# Mutating a nanobody against a bacterial Aha1-like domain

Target, a bacterial Activator of Hsp90 ATPase homologue 1/2-like C-terminal domain-containing protein: MNEYVQGKDVRVQVTVGAPVERAFQVFTEQAHRWWPAPYRIGAGGERTDLVIEPKPGGRWYEVTDDGAECAWGTVLEWDAPHHLALSWAITPAFRPETDGAKASRVDVAFTADGPNRTVVTLVHSGLERHGSGWEQARDALAADGAWPGVLGSYAAVTDAV

Starting nanobody: QVQLVESGGGVVQAGGSLRLSCAASGSNFRLLAVAWYRQAPGNVRRLVAAIDDSLGLINYEDSVRGRFTISRDNAENTVSLQMNSLKPEDTAIYYCNVFSRNLLSGRGGDSWGQGTQVTVSS

In silico complex, binder last:
Amino acid sequence: MNEYVQGKDVRVQVTVGAPVERAFQVFTEQAHRWWPAPYRIGAGGERTDLVIEPKPGGRWYEVTDDGAECAWGTVLEWDAPHHLALSWAITPAFRPETDGAKASRVDVAFTADGPNRTVVTLVHSGLERHGSGWEQARDALAADGAWPGVLGSYAAVTDAV
Amino acid sequence: QVQLVESGGGVVQAGGSLRLSCAASGSNFRLLAVAWYRQAPGNVRRLVAAIDDSLGLINYEDSVRGRFTISRDNAENTVSLQMNSLKPEDTAIYYCNVFSRNLLSGRGGDSWGQGTQVTVSS
């Protein structure tokens, strides 16, 4: 059993060398810098931005060089600098999900562990809402190169200050 | 830090073939995803082909599907792009990209090669 799989959910934790405010800022404002370049959901050209709008009901989406946008989900909760929740409107085949009822949920919590240290905990839940293929998607998202690797990249950018 | 060395570029006539290679080196790393990008004059850099190790997915830009093949050799930590039926439109600087993770720190990130020129003459 993969250590990041917790029942139906994926849970990944990383500790970063930054205060909680910076850890939240890098996660929410600099996603384009740390999200791995080849990890695309949208089609077309090079991703030039990955945006999380800072409010409940905001969008979470990638932007390509031609200005096209590809939605990944919405912001469900925004409690800066301690927590955000995002919907994951991406199918088990890793394509845009057009049925909002099938979106899963990503919670990211930022807990101070000293003045220059933050524990960041990501929980991806509700994956079964996607229907067929959801277990394979859970296992893929728990693999070293998925959420664990993505958070490792986030941590590298956050530590580099 | 993972270092990348690209090779295999050059000048070829339309219809010809080239094989690009990218060797990754460093200490205590694991490659998680690999890709080739290209940048034509006056354009932004675009994804050509990618292998996502975690998802087992191989993606190609539509214009190269069926002509180009991306592959990787985990024992040699190399990434290759076999380019067949080359067209003048394939002229560009080709860049290797790898997403890797340090096995000791758990930190990761993208590394880019310096690029290799491919020129397809008509």
């Amino acid at each position: 059993m993969n250590e990041y799989v917790q029942g139906k959910d994926v849970r990944v934790q990383v500790t970063v060398g930054a205060p909680v405010e910076r850890a939240f800022q890098v996660f929410t404002e600099q996603a384009h810098r740390w999200w791995p370049a080849p990890y695309r959901i949208g089609a077309g050209g090079e991703r030039t931005d990955l945006v999380i709008e800072p409010k409940p009901g905001g969008r979470w989406y990638e932007v390509t060089d031609d200005g096209a946008e590809c939605a990944w989900g919405t912001v469900l909760e925004w409690d800066a600098p301690h927590h955000l929740a995002l919907s994951w409107a991406i199918t088990p085949a890793f394509r845009p999900e057009t049925d909002g009822a099938k979106a899963s949920r990503v919670d990211v919590a930022f807990t101070a562990d000293g003045p220059n240290r933050t524990v960041v905990t990501l929980v991806h839940s509700g994956l079964e809402r996607h229907g067929s293929g959801w277990e394979q998607a859970r296992d893929a998202l728990a693999a070293d190169g998925a959420w664990p690797g993505v958070l490792g990249s986030y941590a590298a950018v956050t530590d580099a200050v | 830090q993972v270092q990348l060395v690209e090779s295999g570029g050059g000048v070829v006539q339309a219809g010809g073939s080239l094989r690009l290679s990218c060797a990754a080196s460093g200490s205590n790393f694991r490659l998680l995803a690999v890709a080739w990008y290209r940048q034509a004059p006056g354009n932004v850099r675009r994804l050509v082909a990618a292998i996502d190790d975690s998802l087992g997915l191989i993606n190609y830009e539509d214009s190269v599907r069926g002509r180009f093949t991306i592959s990787r050799d985990n024992a040699e930590n190399t990434v290759s792009l076999q380019m067949n039926s080359l067209k003048p439109e394939d002229t560009a600087i080709y860049y290797c990209n790898v997403f890797s993770r340090n096995l000791l720190s758990g930190r990761g990130g993208d590394s880019w090669g310096q690029g290799t020129q491919v020129t397809v003459s008509s």

The site combines target loops at Pro36–Tyr39 and Asp144–Ala146 with a helix carrying Pro148 through Asp159. Thr15, Phe94 and the acidic Glu46 and Asp65 complete it. The nanobody engages with all three CDRs and part of its framework. Numbering is sequential along each chain.

All structures and binding outcomes here are computed, and none is measured. Each round mutates the incumbent, the best design so far. Mutated residues are always the nanobody's, and the partners they touch are the target's.

## Round 1: phenylalanine 99 to leucine, glycine 108 to glutamine

In CDR3, Phe99 rests against target Pro36, Tyr39 and Gly149, while Gly108 forms a backbone-to-backbone hydrogen bond with Gly152. The pair is predicted to impair binding severely, leaving no reliable pose. Leucine may underfill the ring's space, or glutamine may crowd the helix.

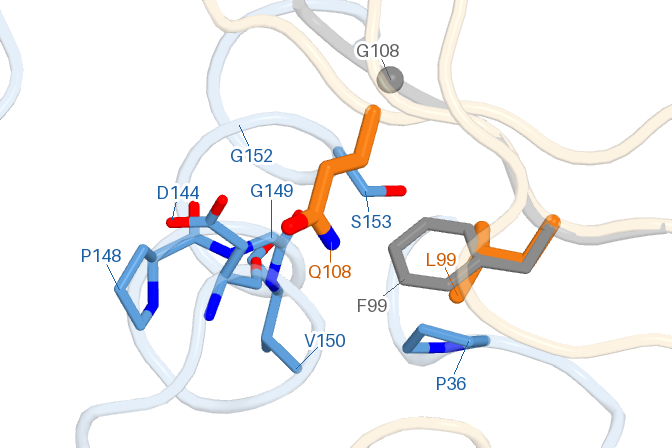
Leu99 and Gln108 overlaid on the earlier pose near Pro36, Gly149 and Gly152, with old side chains gray, new ones orange and target residues blue. Each close-up shows one of several predicted models, with close polar atoms joined by dashes; the description keeps to bonds found in a majority of the models.

## Round 2: leucine 32 to isoleucine, phenylalanine 99 to leucine

Leu32 in CDR1 lies against Asp144 and Gly145, and Phe99 reaches both loop and helix. The modelled interface deteriorates sharply, with no dependable placement. Leu99 recurs, casting suspicion on the missing ring, although isoleucine's branching could also matter.

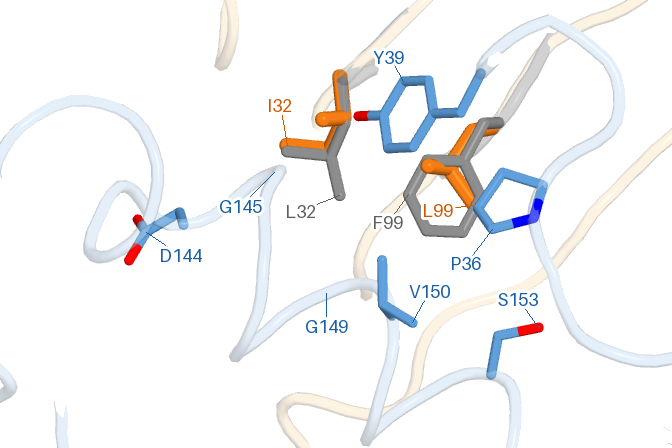
Ile32 and Leu99 overlaid on the earlier pose near Tyr39, Asp144 and Gly145.

## Round 3: leucine 32 to tyrosine, aspartate 110 to glutamine

Leu32 covers Asp144 and Gly145; Asp110 in CDR3 touches Pro36 and Ala37 and hydrogen-bonds to the Ala37 backbone. These mutations are expected to reduce affinity. Both new residues keep the packing, but Gln110 loses the hydrogen bond, a plausible cost of a longer, neutral side chain. Nanobody Arg101 also trades its Asp144 salt bridge for a backbone hydrogen bond.

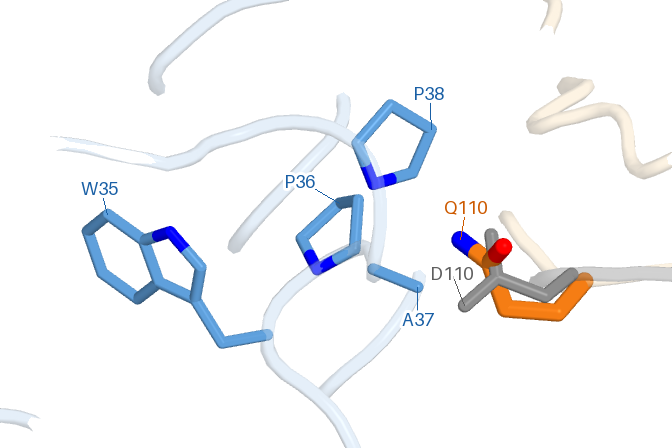
Aspartate 110 to glutamine beside Pro36, Ala37 and Pro38.

## Round 4: arginine 107 to lysine, aspartate 110 to glutamate

Arg107 in CDR3 hydrogen-bonds to the Thr15 backbone, lies along Ala155 and Ala156, and pairs with Asp159. Asp110 holds the Ala37 backbone. The combination is computed to be highly unfavorable, and its pose is uncertain. Both charges survive, so reach and hydrogen-bond geometry probably matter.

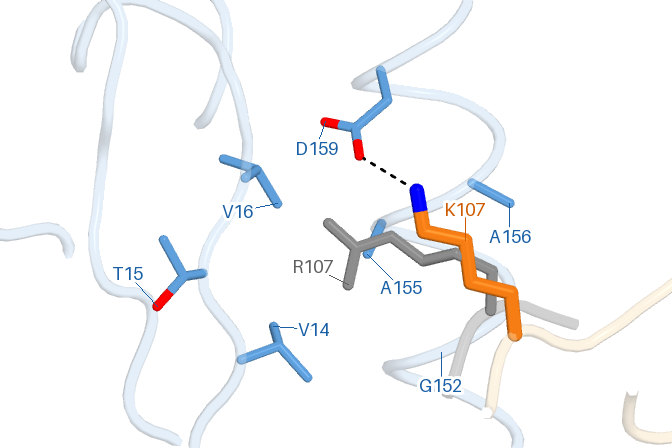
Arginine 107 to lysine near Thr15, Ala156 and Asp159.

## Round 5: arginine 107 to phenylalanine, glycine 108 to arginine

Arg107 links Thr15 to Asp159, and Gly108 meets the helix at Gly152. Mutating both is predicted to destabilize the complex greatly. No credible pose emerges. Phenylalanine cannot make arginine's polar bonds, and an arginine one position along apparently cannot compensate.

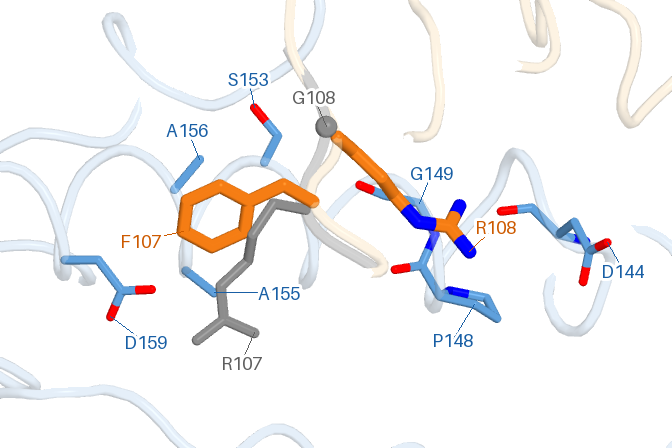
Phe107 and Arg108 overlaid on the earlier pose near Ser153, Ala156 and Asp159.

## Round 6: arginine 107 to leucine, aspartate 110 to leucine

These charged residues bond to the backbones of Thr15 and Ala37, respectively. A large loss of affinity is expected, and the nanobody cannot be placed with confidence. Leucine side chains offer neither hydrogen bonds nor a charge for Asp159, which likely explains it.

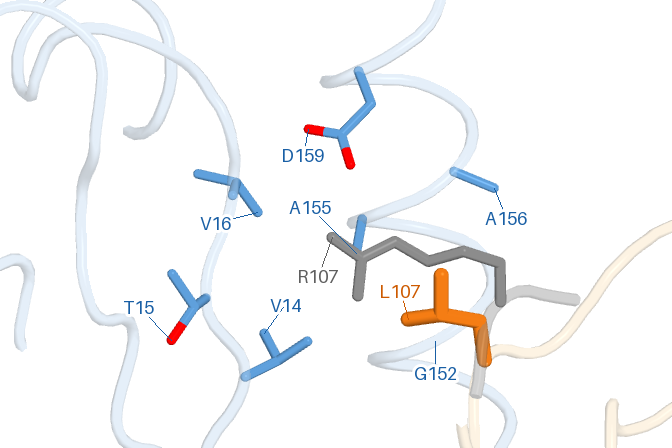
Arginine 107 to leucine near Thr15, Ala155 and Asp159.

## Round 7: asparagine 97 to proline, phenylalanine 99 to methionine

Asn97, at the base of CDR3, only grazes Ala37 and Pro38, whereas Phe99 sits firmly against Pro36, Tyr39 and Gly149. The modelled interface deteriorates drastically and has no trustworthy pose. Proline may distort the loop's base, and flexible methionine may replace a flat ring poorly.

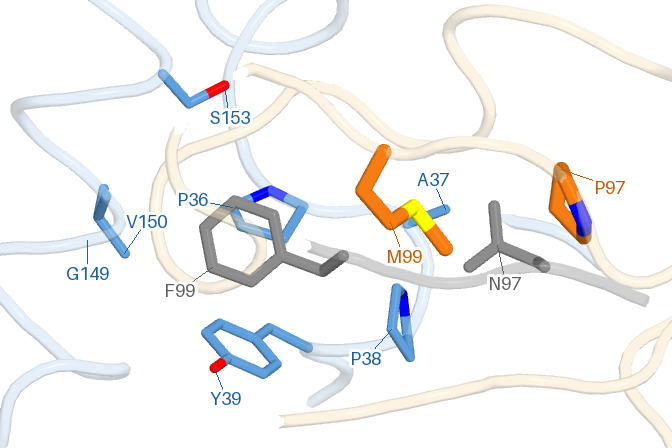
Pro97 and Met99 overlaid on the earlier pose near Pro36, Pro38 and Tyr39.

## Round 8: serine 54 to aspartate, phenylalanine 99 to arginine

Ser54 in CDR2 hydrogen-bonds to the Gly145 backbone, and Phe99 occupies a largely nonpolar patch. The mutations are computed to be strongly unfavorable, without a settled pose. Aspartate could be repelled near Asp144, while arginine would probably bury a charge.

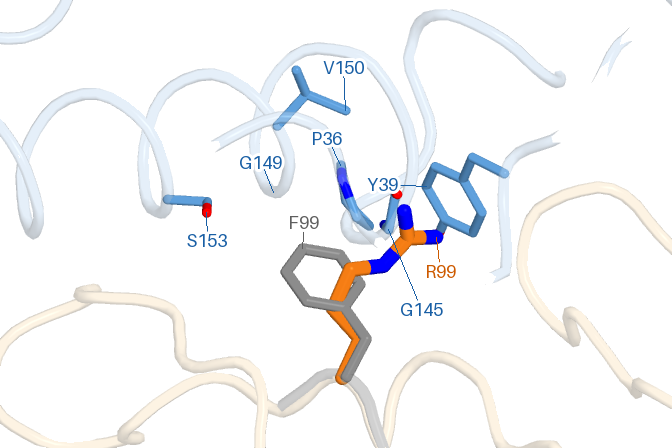
Phenylalanine 99 to arginine overlaid on the earlier pose near Pro36, Tyr39 and Gly149.

## Round 9: serine 54 to alanine, glycine 108 to proline

Ser54 and Gly108 bond to the backbones of Gly145 and Gly152, respectively. Together the replacements are predicted to impair binding heavily, and the pose becomes unreliable. Alanine lacks the hydroxyl and proline the backbone NH, so both bonds may be lost.

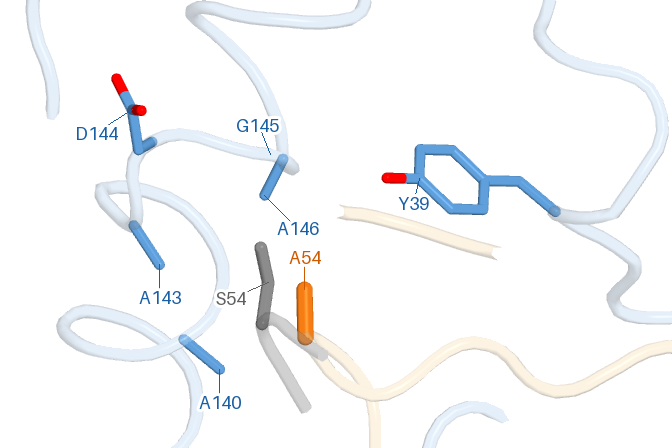
Serine 54 to alanine near Asp144, Gly145 and Ala146.

## Round 10: leucine 32 to tyrosine, leucine 104 to arginine

Leu32 contacts Asp144 and Gly145, while Leu104 in CDR3 has no lasting partner. This pair is expected to enhance affinity and becomes the incumbent.

Tyr32 keeps the packing and adds a hydrogen bond to Asp144; Arg104 stays free. Nanobody Ala33, Asn97 and Phe99 gain contact with Pro38, although Arg30 loses its Asp144 salt bridge and Tyr37 its Ala37 hydrogen bond. Tyrosine's polar ring plausibly suits this acidic loop, but its contribution is not isolated. The result also points toward Gln110 as the liability in round 3.

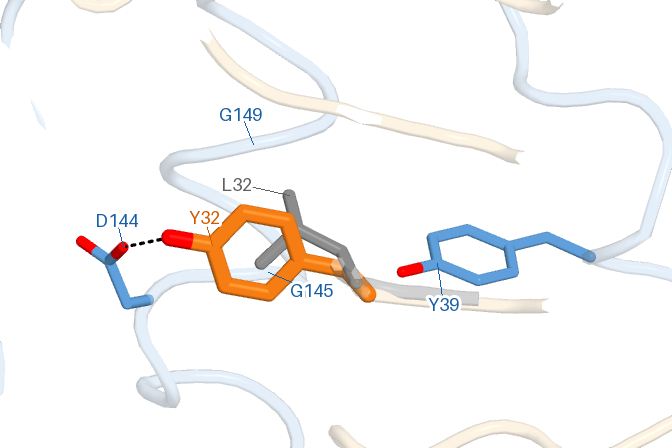
Leucine 32 to tyrosine beside Asp144 and Gly145.

## Round 11: tyrosine 32 to asparagine, alanine 33 to lysine

Tyr32 bonds to Asp144, and its CDR1 neighbor Ala33 nestles against Pro38 and Tyr39. The mutations are predicted to destabilize the complex severely, with no convincing pose. Lysine may be too long for this spot, and asparagine gives up the ring's packing surface.

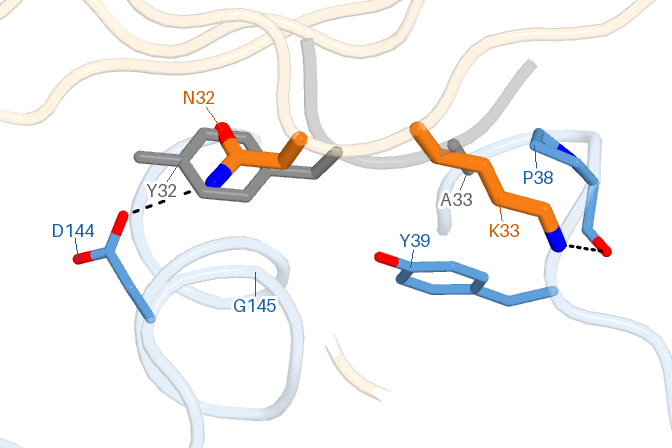
Asn32 and Lys33 near Pro38, Tyr39 and Asp144.

## Round 12: arginine 101 to lysine, glycine 108 to proline

Arg101 in CDR3 binds both the carboxylate and backbone of Asp144 and rests on Pro148 and Gly149. Gly108 bonds to Gly152. The pair is computed to be unfavorable. Lys101 keeps only the salt bridge, while Pro108 contacts Gly149, Gly152 and Ser153 without the hydrogen bond. Proline can thus fit here, but its packing apparently does not repay the combined losses.

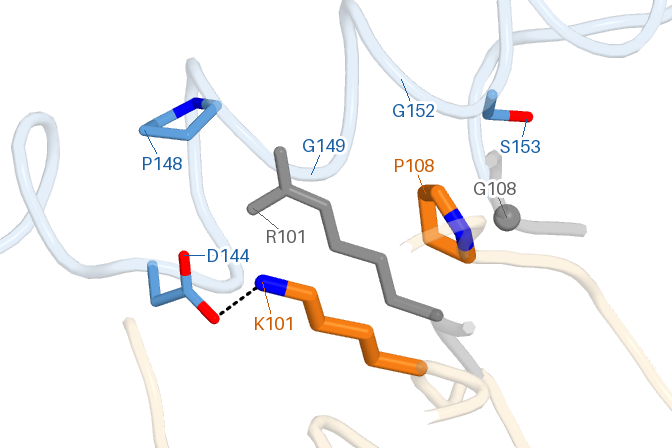
Lys101 and Pro108 near Asp144, Pro148 and Gly152.

## Round 13: alanine 33 to serine, leucine 55 to tyrosine

Ala33 touches Pro38 and Tyr39, and Leu55 in CDR2 touches Phe94 and Ala140. Affinity is expected to fall steeply. Ser33 retains only Pro38 and Tyr55 only Phe94, while nanobody Asn97 and Phe99 come away from Pro38. Added hydroxyls and bulk may fit these nonpolar surfaces poorly.

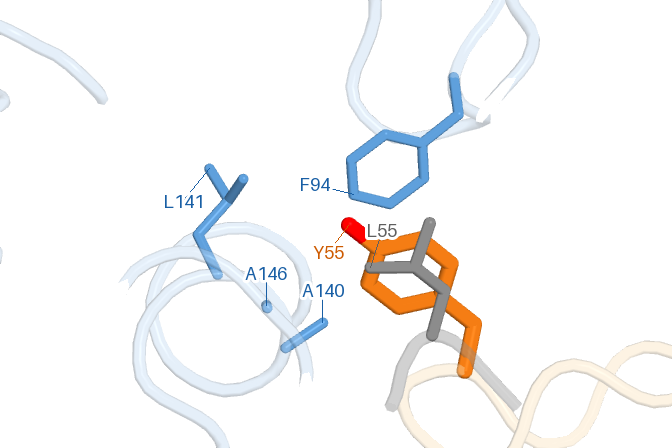
Leucine 55 to tyrosine near Phe94 and Ala140.

## Round 14: tyrosine 32 to leucine, phenylalanine 99 to aspartate

Tyr32 engages Asp144 and Gly145; Phe99 now spans Pro36, Pro38, Tyr39, Gly149 and Ser153. The modelled interface deteriorates badly, and no pose is secure. Since the starting design accommodates Leu32, a charge replacing the central ring is the likelier cause.

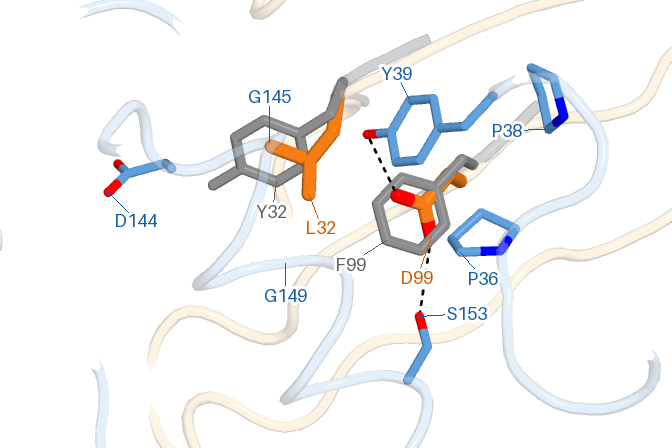
Leu32 and Asp99 near Pro36, Tyr39 and Asp144.

## Round 15: arginine 30 to lysine, aspartate 52 to leucine

Arg30 in CDR1 has no persistent contact in the incumbent, and Asp52 in CDR2 lies against Tyr39. The pair is predicted to improve binding greatly and is carried forward.

Leu52 covers both Pro38 and Tyr39, while Lys30 remains unengaged. Nanobody Ala33 loses Pro38, and framework Arg45 loses its Glu46 salt bridge. Replacing a carboxylate with hydrocarbon against two rings probably avoids the cost of stripping water from a charge, though the mutations are not tested separately.

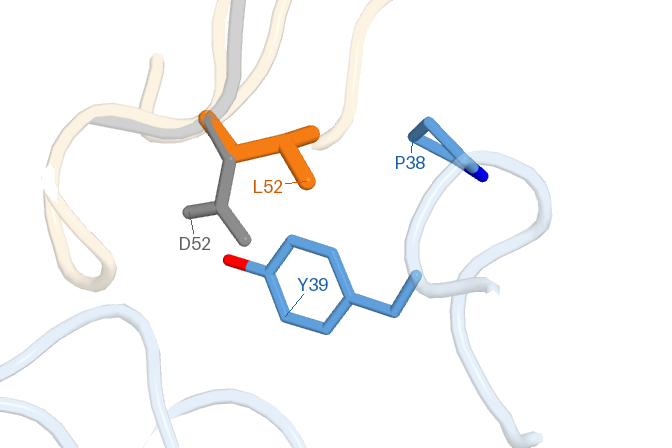
Aspartate 52 to leucine against Pro38 and Tyr39.

## Round 16: tyrosine 32 to glycine, leucine 57 to isoleucine

Tyr32 now packs against Asp144 and Gly145 without its hydrogen bond, and Leu57 in CDR2 touches Phe94. These mutations are expected to reduce affinity. The pose shifts: Ile57 contacts Phe94 and Ala140, while Gly32 merely brushes target Ala43. Removing the ring may release CDR1 from its loop.

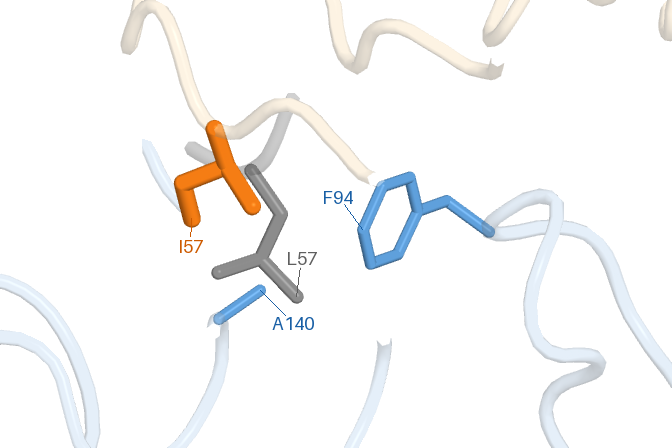
Leucine 57 to isoleucine near Phe94 and Ala140, with the old binder overlaid on the new pose.

## The resulting design

The best design comes from round 15 and carries Lys30, Tyr32, Leu52 and Arg104. Its interface is confidently modelled, and it is predicted to bind far better than the start.

Final sequence: QVQLVESGGGVVQAGGSLRLSCAASGSNFKLYAVAWYRQAPGNVRRLVAAILDSLGLINYEDSVRGRFTISRDNAENTVSLQMNSLKPEDTAIYYCNVFSRNLRSGRGGDSWGQGTQVTVSS

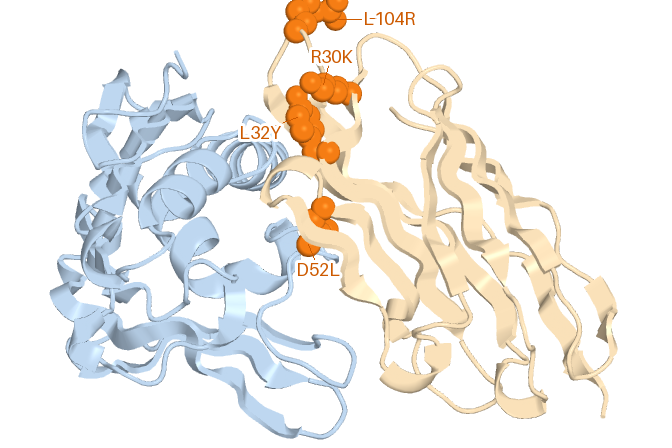
The final complex, with the target pale blue, the nanobody pale orange and mutated side chains as orange spheres.

## What this target wants

The predictions favor nonpolar cover for target Pro36, Pro38 and Tyr39, supplied by nanobody Phe99 and Leu52, with a small Ala33 nearby. Leu55 and Leu57 suit target Phe94, and Tyr32 suits the Asp144–Gly145 loop.

They also favor precise bonds to exposed target backbone: Ser54 to Gly145, Arg101 to Asp144, Gly108 to Gly152, Tyr37 and Asp110 to Ala37, and Arg107 to Thr15. Arg107 also pairs with target Asp159, and framework Arg46 with Asp65.

Because every round pairs mutations, individual effects remain inferences. The predictions argue against replacing Phe99, Arg107, Gly108 or Asp110, stripping position 32 of its bulk, or putting charge against the Pro36–Tyr39 patch. Keeping a residue's charge while changing its shape does not appear sufficient at the polar anchors.